# Minibinder changes against a nuclear transport factor 2 family protein

The binder covers one face of the target's N-terminal helix and the β-strand that runs beside it, a surface that mixes small hydrophobic side chains with histidines and acidic residues. The target is a nuclear transport factor 2 family protein from Actinomycetota, and the binder is a helical minibinder of 86 residues. Nothing here is measured: all structures and outcomes are computed predictions.

Target sequence: MTVAVAHELVELAHDVARAVSEHDVARLDELLAAEFTLQGAAGQLDRGAFVEAAAGPYEIDEFTYEEIDPEIYGNTAVLVSRYRQVARLDGRDLSHRMHVTDIWTRRDARWQLVRRHATIAGES

Starting binder sequence: MDEEVEEAGRRFLRRNPGGSRDQLLSILSSYVRLARRNYPEMSPEDRREAALLYLGLVRYLRANPPSDPEKMRRTIESAERFAASQ

In silico complex, binder last:
Amino acid sequence: MTVAVAHELVELAHDVARAVSEHDVARLDELLAAEFTLQGAAGQLDRGAFVEAAAGPYEIDEFTYEEIDPEIYGNTAVLVSRYRQVARLDGRDLSHRMHVTDIWTRRDARWQLVRRHATIAGES
Amino acid sequence: MDEEVEEAGRRFLRRNPGGSRDQLLSILSSYVRLARRNYPEMSPEDRREAALLYLGLVRYLRANPPSDPEKMRRTIESAERFAASQ
């Protein structure tokens, strides 16, 4: 694993969260794989549902990756992180600390996010 | 070295438009930790490039202080220590 690739993946993870917070659908379309899914405590979202939420209803006031640890396996990368946000979805409070596992794959000379699994972290 | 540090910082900021000061501090913290873990596998050129980048971010964060001064101090100290050994 090169440090440069790990740096790039840390930046890309932040870029996804920033794109959501800015409702930047165009940037999300560049970052998300066509088959992207998110699995959370309340169930699974496909790519379209996630982008639709990010386009307006999902409002992030602030976020921080408290820890983020990429591991790279050729054209696949696994990012394990502890992520915190102050956020809402359609007015419903989503301000949580989460354990997040992201699977990225490199296709056509770019990394795309294929899968996110997020669980709410226990009391901190 | 001064010009290279400035250029590394500017390139980083162009890659990360709209990043908040607190977010950039967290990125720098992650970078230094990753570089320490992977140091034996880094080429001398990679180590030098990382050092330039970290110092560029340190300059930016000193001019644009994030909200947590203790985290800032620890992170800057760690970044500068890494860079000094290159």

Each step applies a pair of binder changes to the running best, which is initially the starting design.

## Step 1: F12N/Q23F

Binder F12, in helix 1, rests against target E11, and binder Q23, in helix 2, lies on target F63. The prediction for F12N/Q23F is severely impaired binding, and the pair is dropped. The variant has no reliable placement on the target. Losing the ring at 12 or adding bulk at 23 could each be responsible.

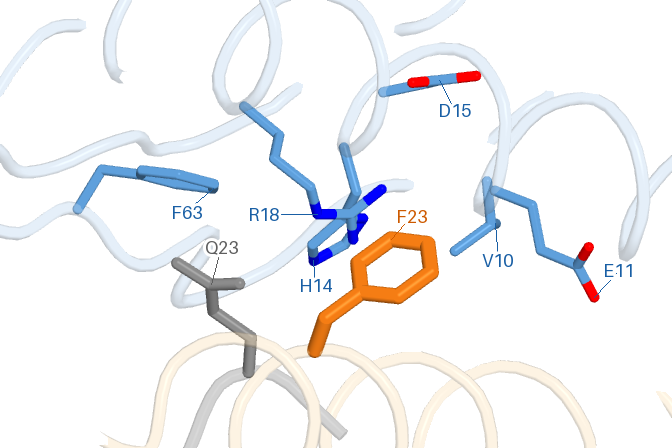
Q23F overlaid on the earlier pose near target H14, R18 and F63, with the old side chain gray, the new one orange and target residues blue. Throughout, dashed lines are the polar contacts of just the one model drawn; the text follows the consensus of the predictions, so the two can differ.

## Step 2: R15H/Y31F

Binder R15, in helix 1, forms a salt bridge with target E11. Binder Y31, in helix 2, hydrogen-bonds to that glutamate and covers target H7 and V10. When R15H/Y31F enters the running best, predicted binding declines sharply, so neither change is kept. No dependable complex emerges. Histidine, shorter than arginine and mostly neutral, probably cannot sustain the salt bridge, although its effect is not isolated.

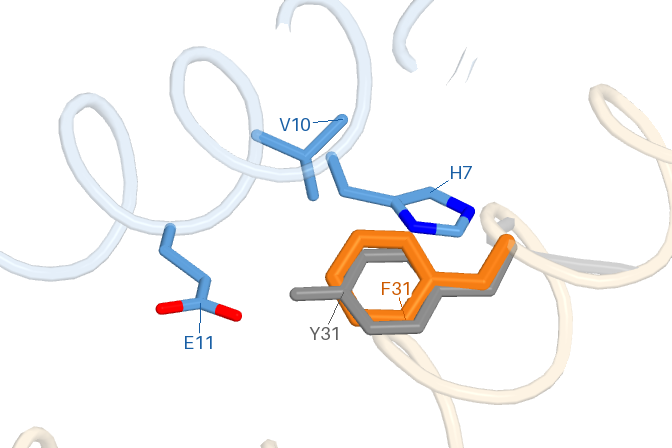
Y31F overlaid on the earlier pose, with target H7, V10 and E11.

## Step 3: N16E/R37H

Binder N16, in the loop after helix 1, sits against target E11, while binder R37, in helix 2, only grazes target D69. The N16E/R37H variant is computed to be strongly detrimental and is discarded. Its position on the target is uncertain. Repulsion between the new glutamate and target E11 is a plausible cause, as is the loss of positive charge near target D69.

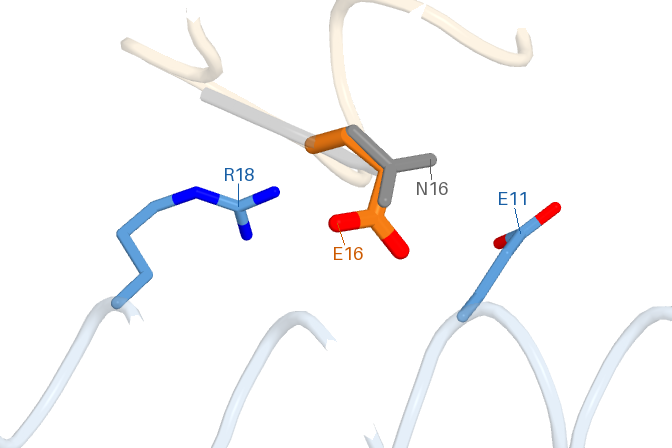
N16E overlaid on the earlier pose, with target E11 and R18.

## Step 4: N16T/S26F

Binder N16 touches target E11, and binder S26, in helix 2, brushes T64 and Y65 on the target strand. In the model, the N16T/S26F form performs far worse than the running best, which stands. No convincing pose is found. Phenylalanine may be too large for the space beside the strand, or branched threonine may distort the loop.

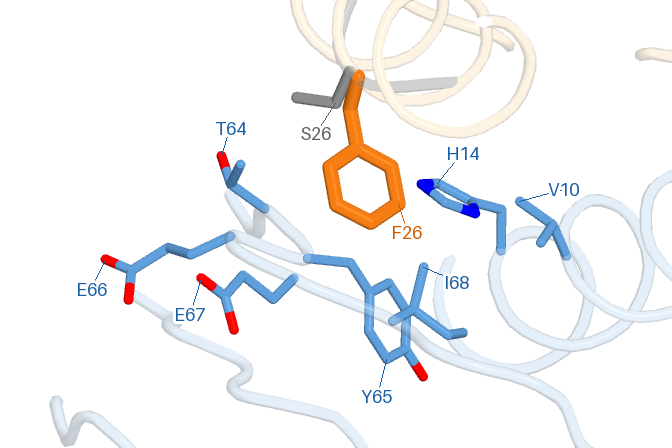
S26F overlaid on the earlier pose, near target H14, T64 and Y65.

## Step 5: I27M/L34I

In binder helix 2, I27 contacts target H14, and L34 lies against target A6 and P70. The model estimates that I27M/L34I boosts binding, and this variant becomes the running best. Binder M27 reaches target V10 and E11 as well as H14, while I34 keeps the leucine's partners. Flexible methionine may follow the target helix more closely, or isoleucine may fit better between helix and strand.

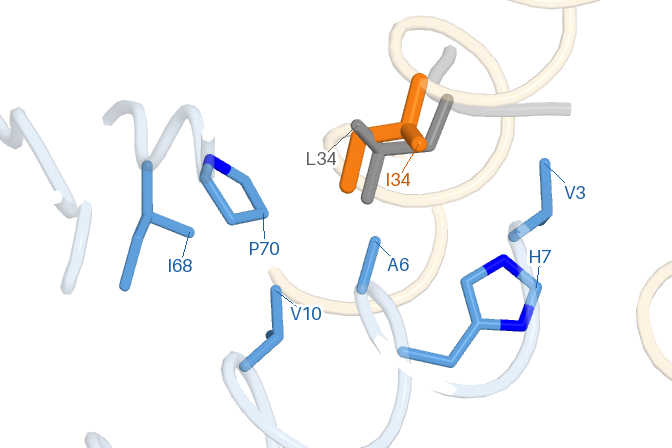
L34I among target A6, V10, I68 and P70.

## Step 6: S26T/L53F

Binder S26 skims target T64 and Y65, and binder L53, in helix 3, just reaches target H7. Following S26T/L53F, predicted binding is greatly reduced, and the pair is set aside. The model cannot place the variant with confidence. Both replacements add volume, so these light contacts may leave less spare room than they suggest.

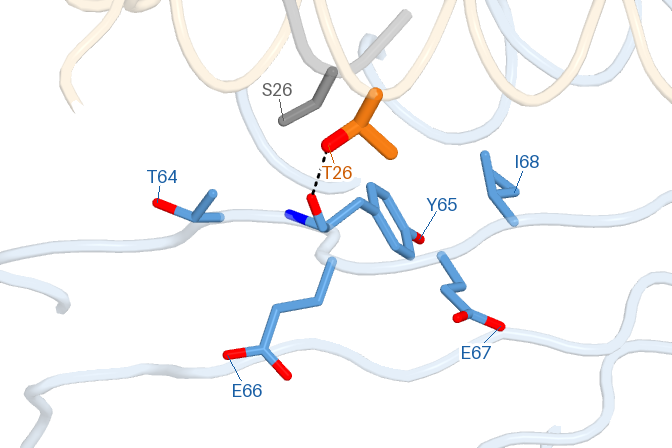
S26T beside the target strand from T64 to I68.

## Step 7: M27I/N38E

Binder M27 spans target V10, E11 and H14, while binder N38, late in helix 2, lightly meets target M1 and V3. The prediction for M27I/N38E is essentially unaltered binding, so the running best stays. Binder I27 contacts target V10 and H14, and E38 leans on target V3. Elsewhere, binder N16 and S26 gain hydrogen bonds, but binder Y31 loses one and R37 loses a salt bridge to target D69. These gains and losses may cancel.

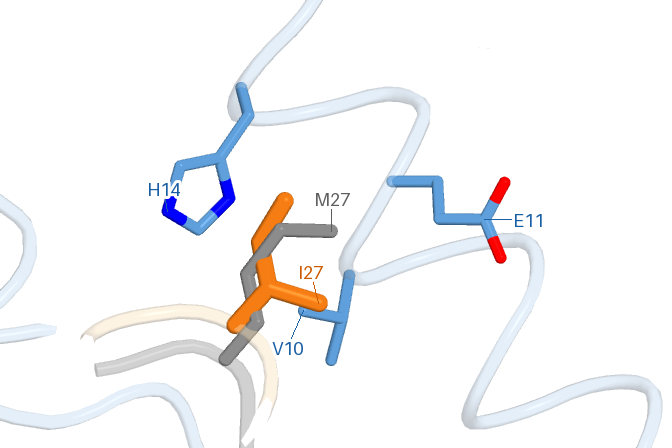
M27I with target V10, E11 and H14.

## Step 8: F12A/R37L

Binder F12 lies on target E11. In the running best, binder R37 forms salt bridges with target D69 and E71 and hydrogen-bonds to the backbone of target P70. When F12A/R37L is introduced, modelled binding falls steeply, and the changes are dropped. Neither new residue holds a steady contact with the target. Alanine is probably too short to replace the ring, and leucine offers nothing to pair with the acidic strand.

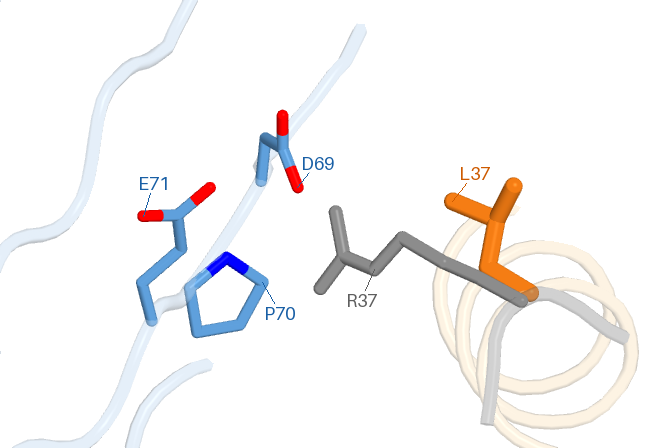
R37L with target D69, P70 and E71.

## Step 9: Q23S/Y54S

Binder Q23 rests on target F63, and binder Y54, in helix 3, both presses against target H7 and hydrogen-bonds to it. The predicted verdict on Q23S/Y54S is strongly detrimental, and the variant is not kept. No reliable bound arrangement appears. Serine can still form hydrogen bonds, but it probably lacks the reach of either original side chain.

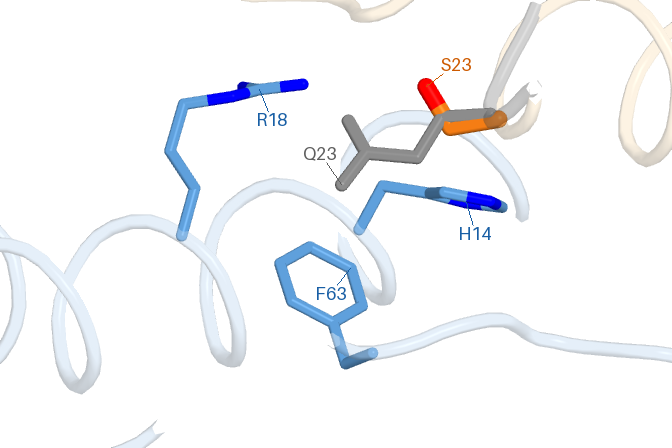
Q23S overlaid on the earlier pose, with target H14, R18 and F63.

## Step 10: R15K/Y54F

Binder R15 pairs with target E11, and binder Y54 hydrogen-bonds to target H7. The R15K/Y54F form is predicted to perform far worse than the running best and is discarded. Its pose is unresolved. Lysine keeps the charge but lacks arginine's broad hydrogen-bonding head, and phenylalanine keeps the ring but lacks the hydroxyl. At least one of these polar contacts seems to need its original chemistry.

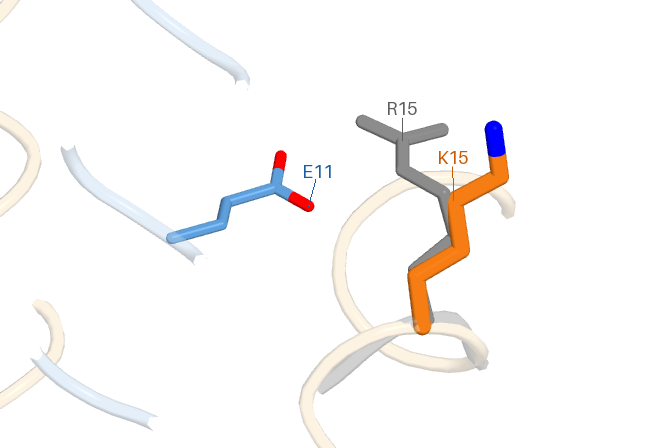
R15K overlaid on the earlier pose, with target E11.

## Step 11: S30T/R37E

Binder S30, midway along helix 2, grazes target E67 and I68, while binder R37 engages target D69, P70 and E71. The model estimates that S30T/R37E greatly diminishes binding, leaving the running best in place. The binder adopts a different pose: T30 meets target I103 and R115, and E37 forms a salt bridge with target R107 while sitting near the like-charged target E35. Reversing the charge at 37 plausibly pushes the binder off the acidic strand.

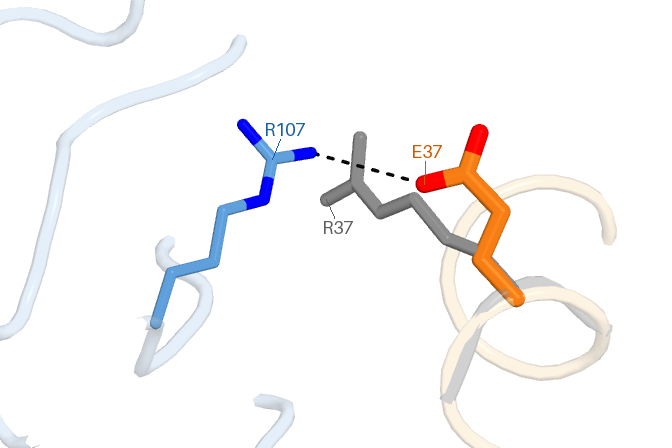
R37E with target R107, the old binder overlaid on the new pose.

## Step 12: M27H/E41W

Binder M27 covers target V10, E11 and H14, whereas binder E41, at the end of helix 2, has no stable target partner. Following M27H/E41W, computed binding is about the same, and the pair is not adopted. Binder H27 keeps methionine's partners, W41 stays off the interface, and Q23 picks up target H14. Histidine appears able to cover much the same surface as methionine.

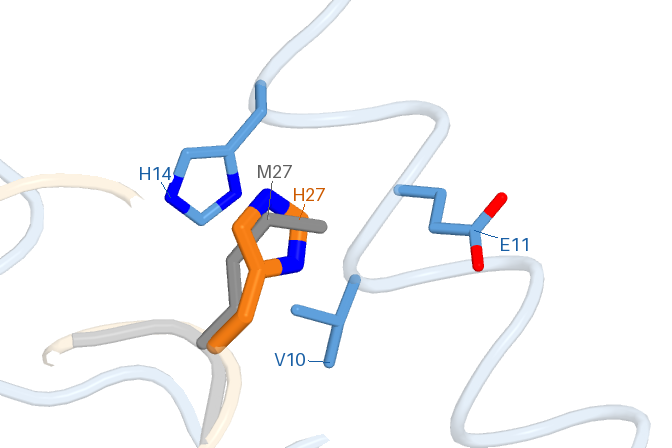
M27H with target V10, E11 and H14.

## Step 13: Y31L/R37K

In the running best, binder Y31 lies over target H7 and V10 and hydrogen-bonds to the H7 backbone. Binder R37 bridges target D69 and E71. The model's output for Y31L/R37K is heavily impaired binding, and both changes are dropped. There is no trustworthy pose to inspect. Leucine may be too short for the patch, or lysine may fail to reproduce arginine's network along the strand.

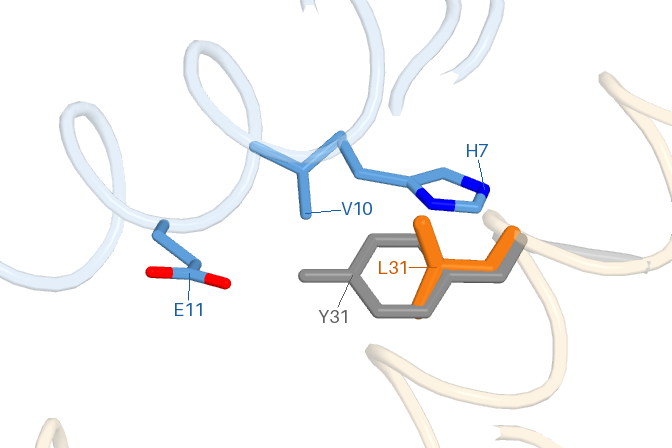
Y31L overlaid on the earlier pose, with target H7, V10 and E11.

## Step 14: Y31M/M42F

Binder Y31 sits on target H7 and V10, and binder M42, in the loop after helix 2, touches target V3. When Y31M/M42F is introduced, predicted binding improves, giving a new running best. Binder M31 retains target H7 and V10, and F42 covers target T2 as well as V3. Binder N16 also gains a hydrogen bond to target E11, and S30 settles against target V10. The hydroxyl at 31 appears dispensable, and the ring at 42 may help by covering more of the target's N-terminus.

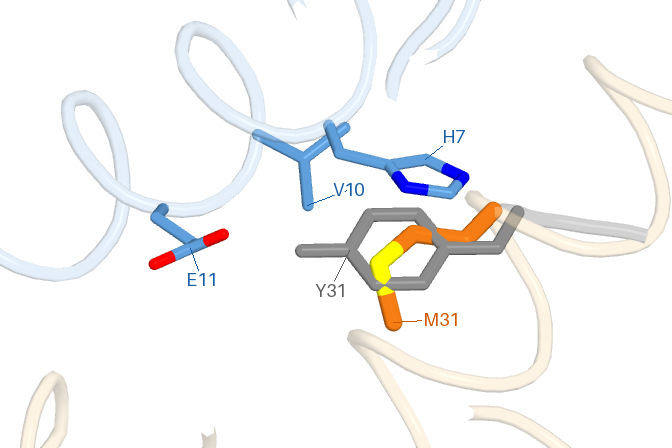
Y31M with target H7, V10 and E11.

## Step 15: S26T/F42V

Binder S26 now hydrogen-bonds to the backbone of target Y65, and binder F42 lies across target T2 and V3. The S26T/F42V variant is computed to be detrimental and is not kept. Binder T26 touches target Y65 without the hydrogen bond, and V42 reaches only target V3. Threonine's extra methyl may turn its hydroxyl away from the strand, while the smaller valine buries less surface.

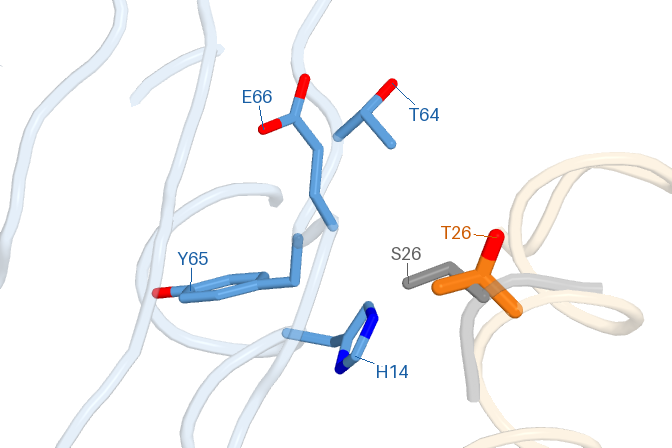
S26T with target H14, T64, Y65 and E66.

## Step 16: M27T/R37M

Binder M27 contacts target V10, E11 and H14, and binder R37 holds a salt bridge with target D69. In the prediction, the M27T/R37M form performs far worse than the running best, which is retained. The variant finds no clear seat on the target. Uncharged methionine cannot replace the salt bridge, and threonine may be too small to cover the target helix.

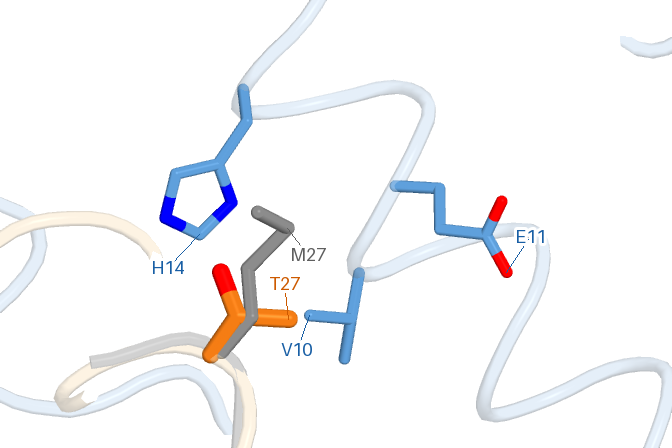
M27T overlaid on the earlier pose, with target V10, E11 and H14.

## Step 17: G19H/M31F

Binder G19, in the loop before helix 2, makes no lasting target contact, and binder M31 rests on target H7 and V10. The model estimates that G19H/M31F greatly boosts binding, and both changes join the running best. Binder H19 lies against target H14 and R18, and F31 contacts target H7, V10 and E11, although binder M27 lets go of V10. Histidine probably extends the interface along the target helix, and phenylalanine may fill its centre better; their shares of the gain are unknown.

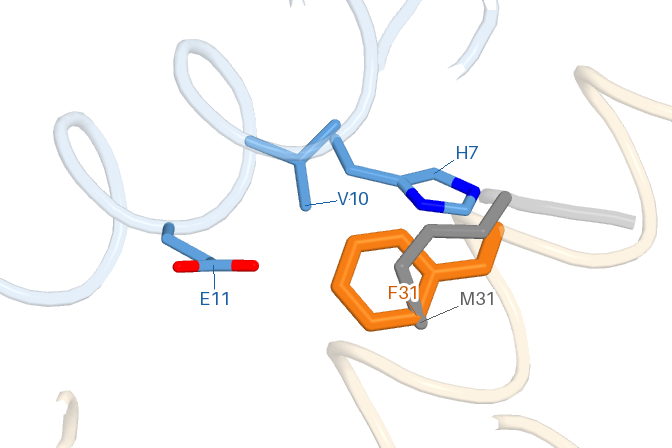
M31F with target H7, V10 and E11.

## Step 18: F12Y/L53R

Binder F12 leans on target E11, and binder L53 is in marginal contact with target H7. Following F12Y/L53R, predicted binding is sharply reduced, and the pair is discarded. Binder Y12 hydrogen-bonds to target E11, but binder R15 loses its salt bridge to that glutamate and N16 loses hold of it too. Binder R53 has no steady partner, and new contacts from binder M27 and Y39 do not compensate. The added hydroxyl may displace the glutamate's other partners, though an effect of the arginine cannot be excluded.

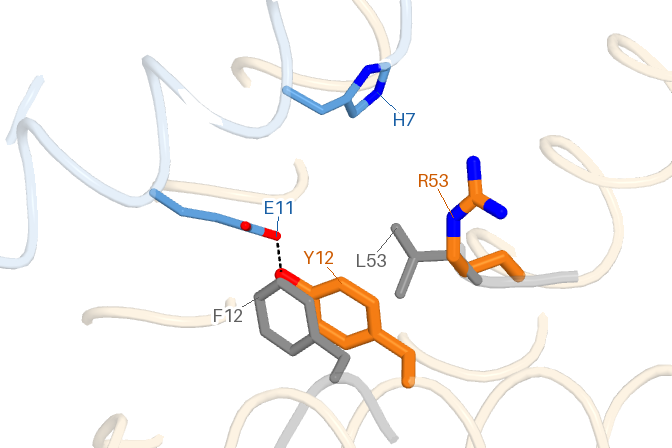
F12Y/L53R with target H7 and E11.

## The resulting design: G19H/I27M/Y31F/L34I/M42F

The best design overall comes from step 17 and builds on steps 5 and 14. It is predicted to bind far better than the starting design, and its interface is modelled with confidence.

Final binder sequence: MDEEVEEAGRRFLRRNPGHSRDQLLSMLSSFVRIARRNYPEFSPEDRREAALLYLGLVRYLRANPPSDPEKMRRTIESAERFAASQ

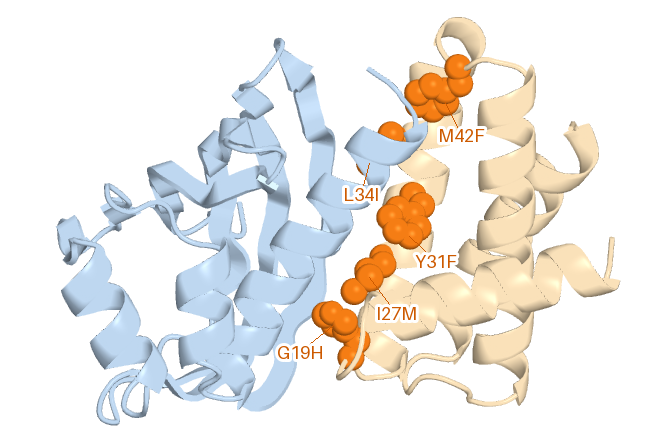
The whole final complex, with the target pale blue, the binder pale orange and side chains that differ from the start as orange spheres.

## What this target wants from a binder

The predictions favor a hydrophobic centre flanked by specific polar contacts. Because the changes come in pairs, preferences at single positions are inferences.

At the centre, binder position 31 suits a large side chain over target H7 and V10. The best design has phenylalanine there, which points to R15H as the likelier problem in step 2. Binder position 27, against target H14, accommodates methionine, isoleucine or histidine, and binder I34 covers target P70. At the two ends of the site, rings are favored: binder H19 against target H14 and R18, and binder F42 over target T2 and V3.

On the target helix, E11 is best served by the binder's F12 ring, R15 charge and N16 amide, and H7 by the ring and hydroxyl of binder Y54. Along the target strand, the favored arrangement has binder Q23 on target F63, a small serine at 26 hydrogen-bonded to the backbone of target Y65, and binder R33 and R37 paired with target D69. Binder R33 is never varied, so its role rests on contacts alone.

The predictions argue against acidic residues at binder positions 16 and 37, extra bulk at 26, and much smaller side chains at 12, 42 or 54. Every variant that replaces binder R15 or R37 is predicted to bind far worse, even with lysine. A new hydrogen bond to target E11 also appears to be a poor trade if it costs the salt bridge already there.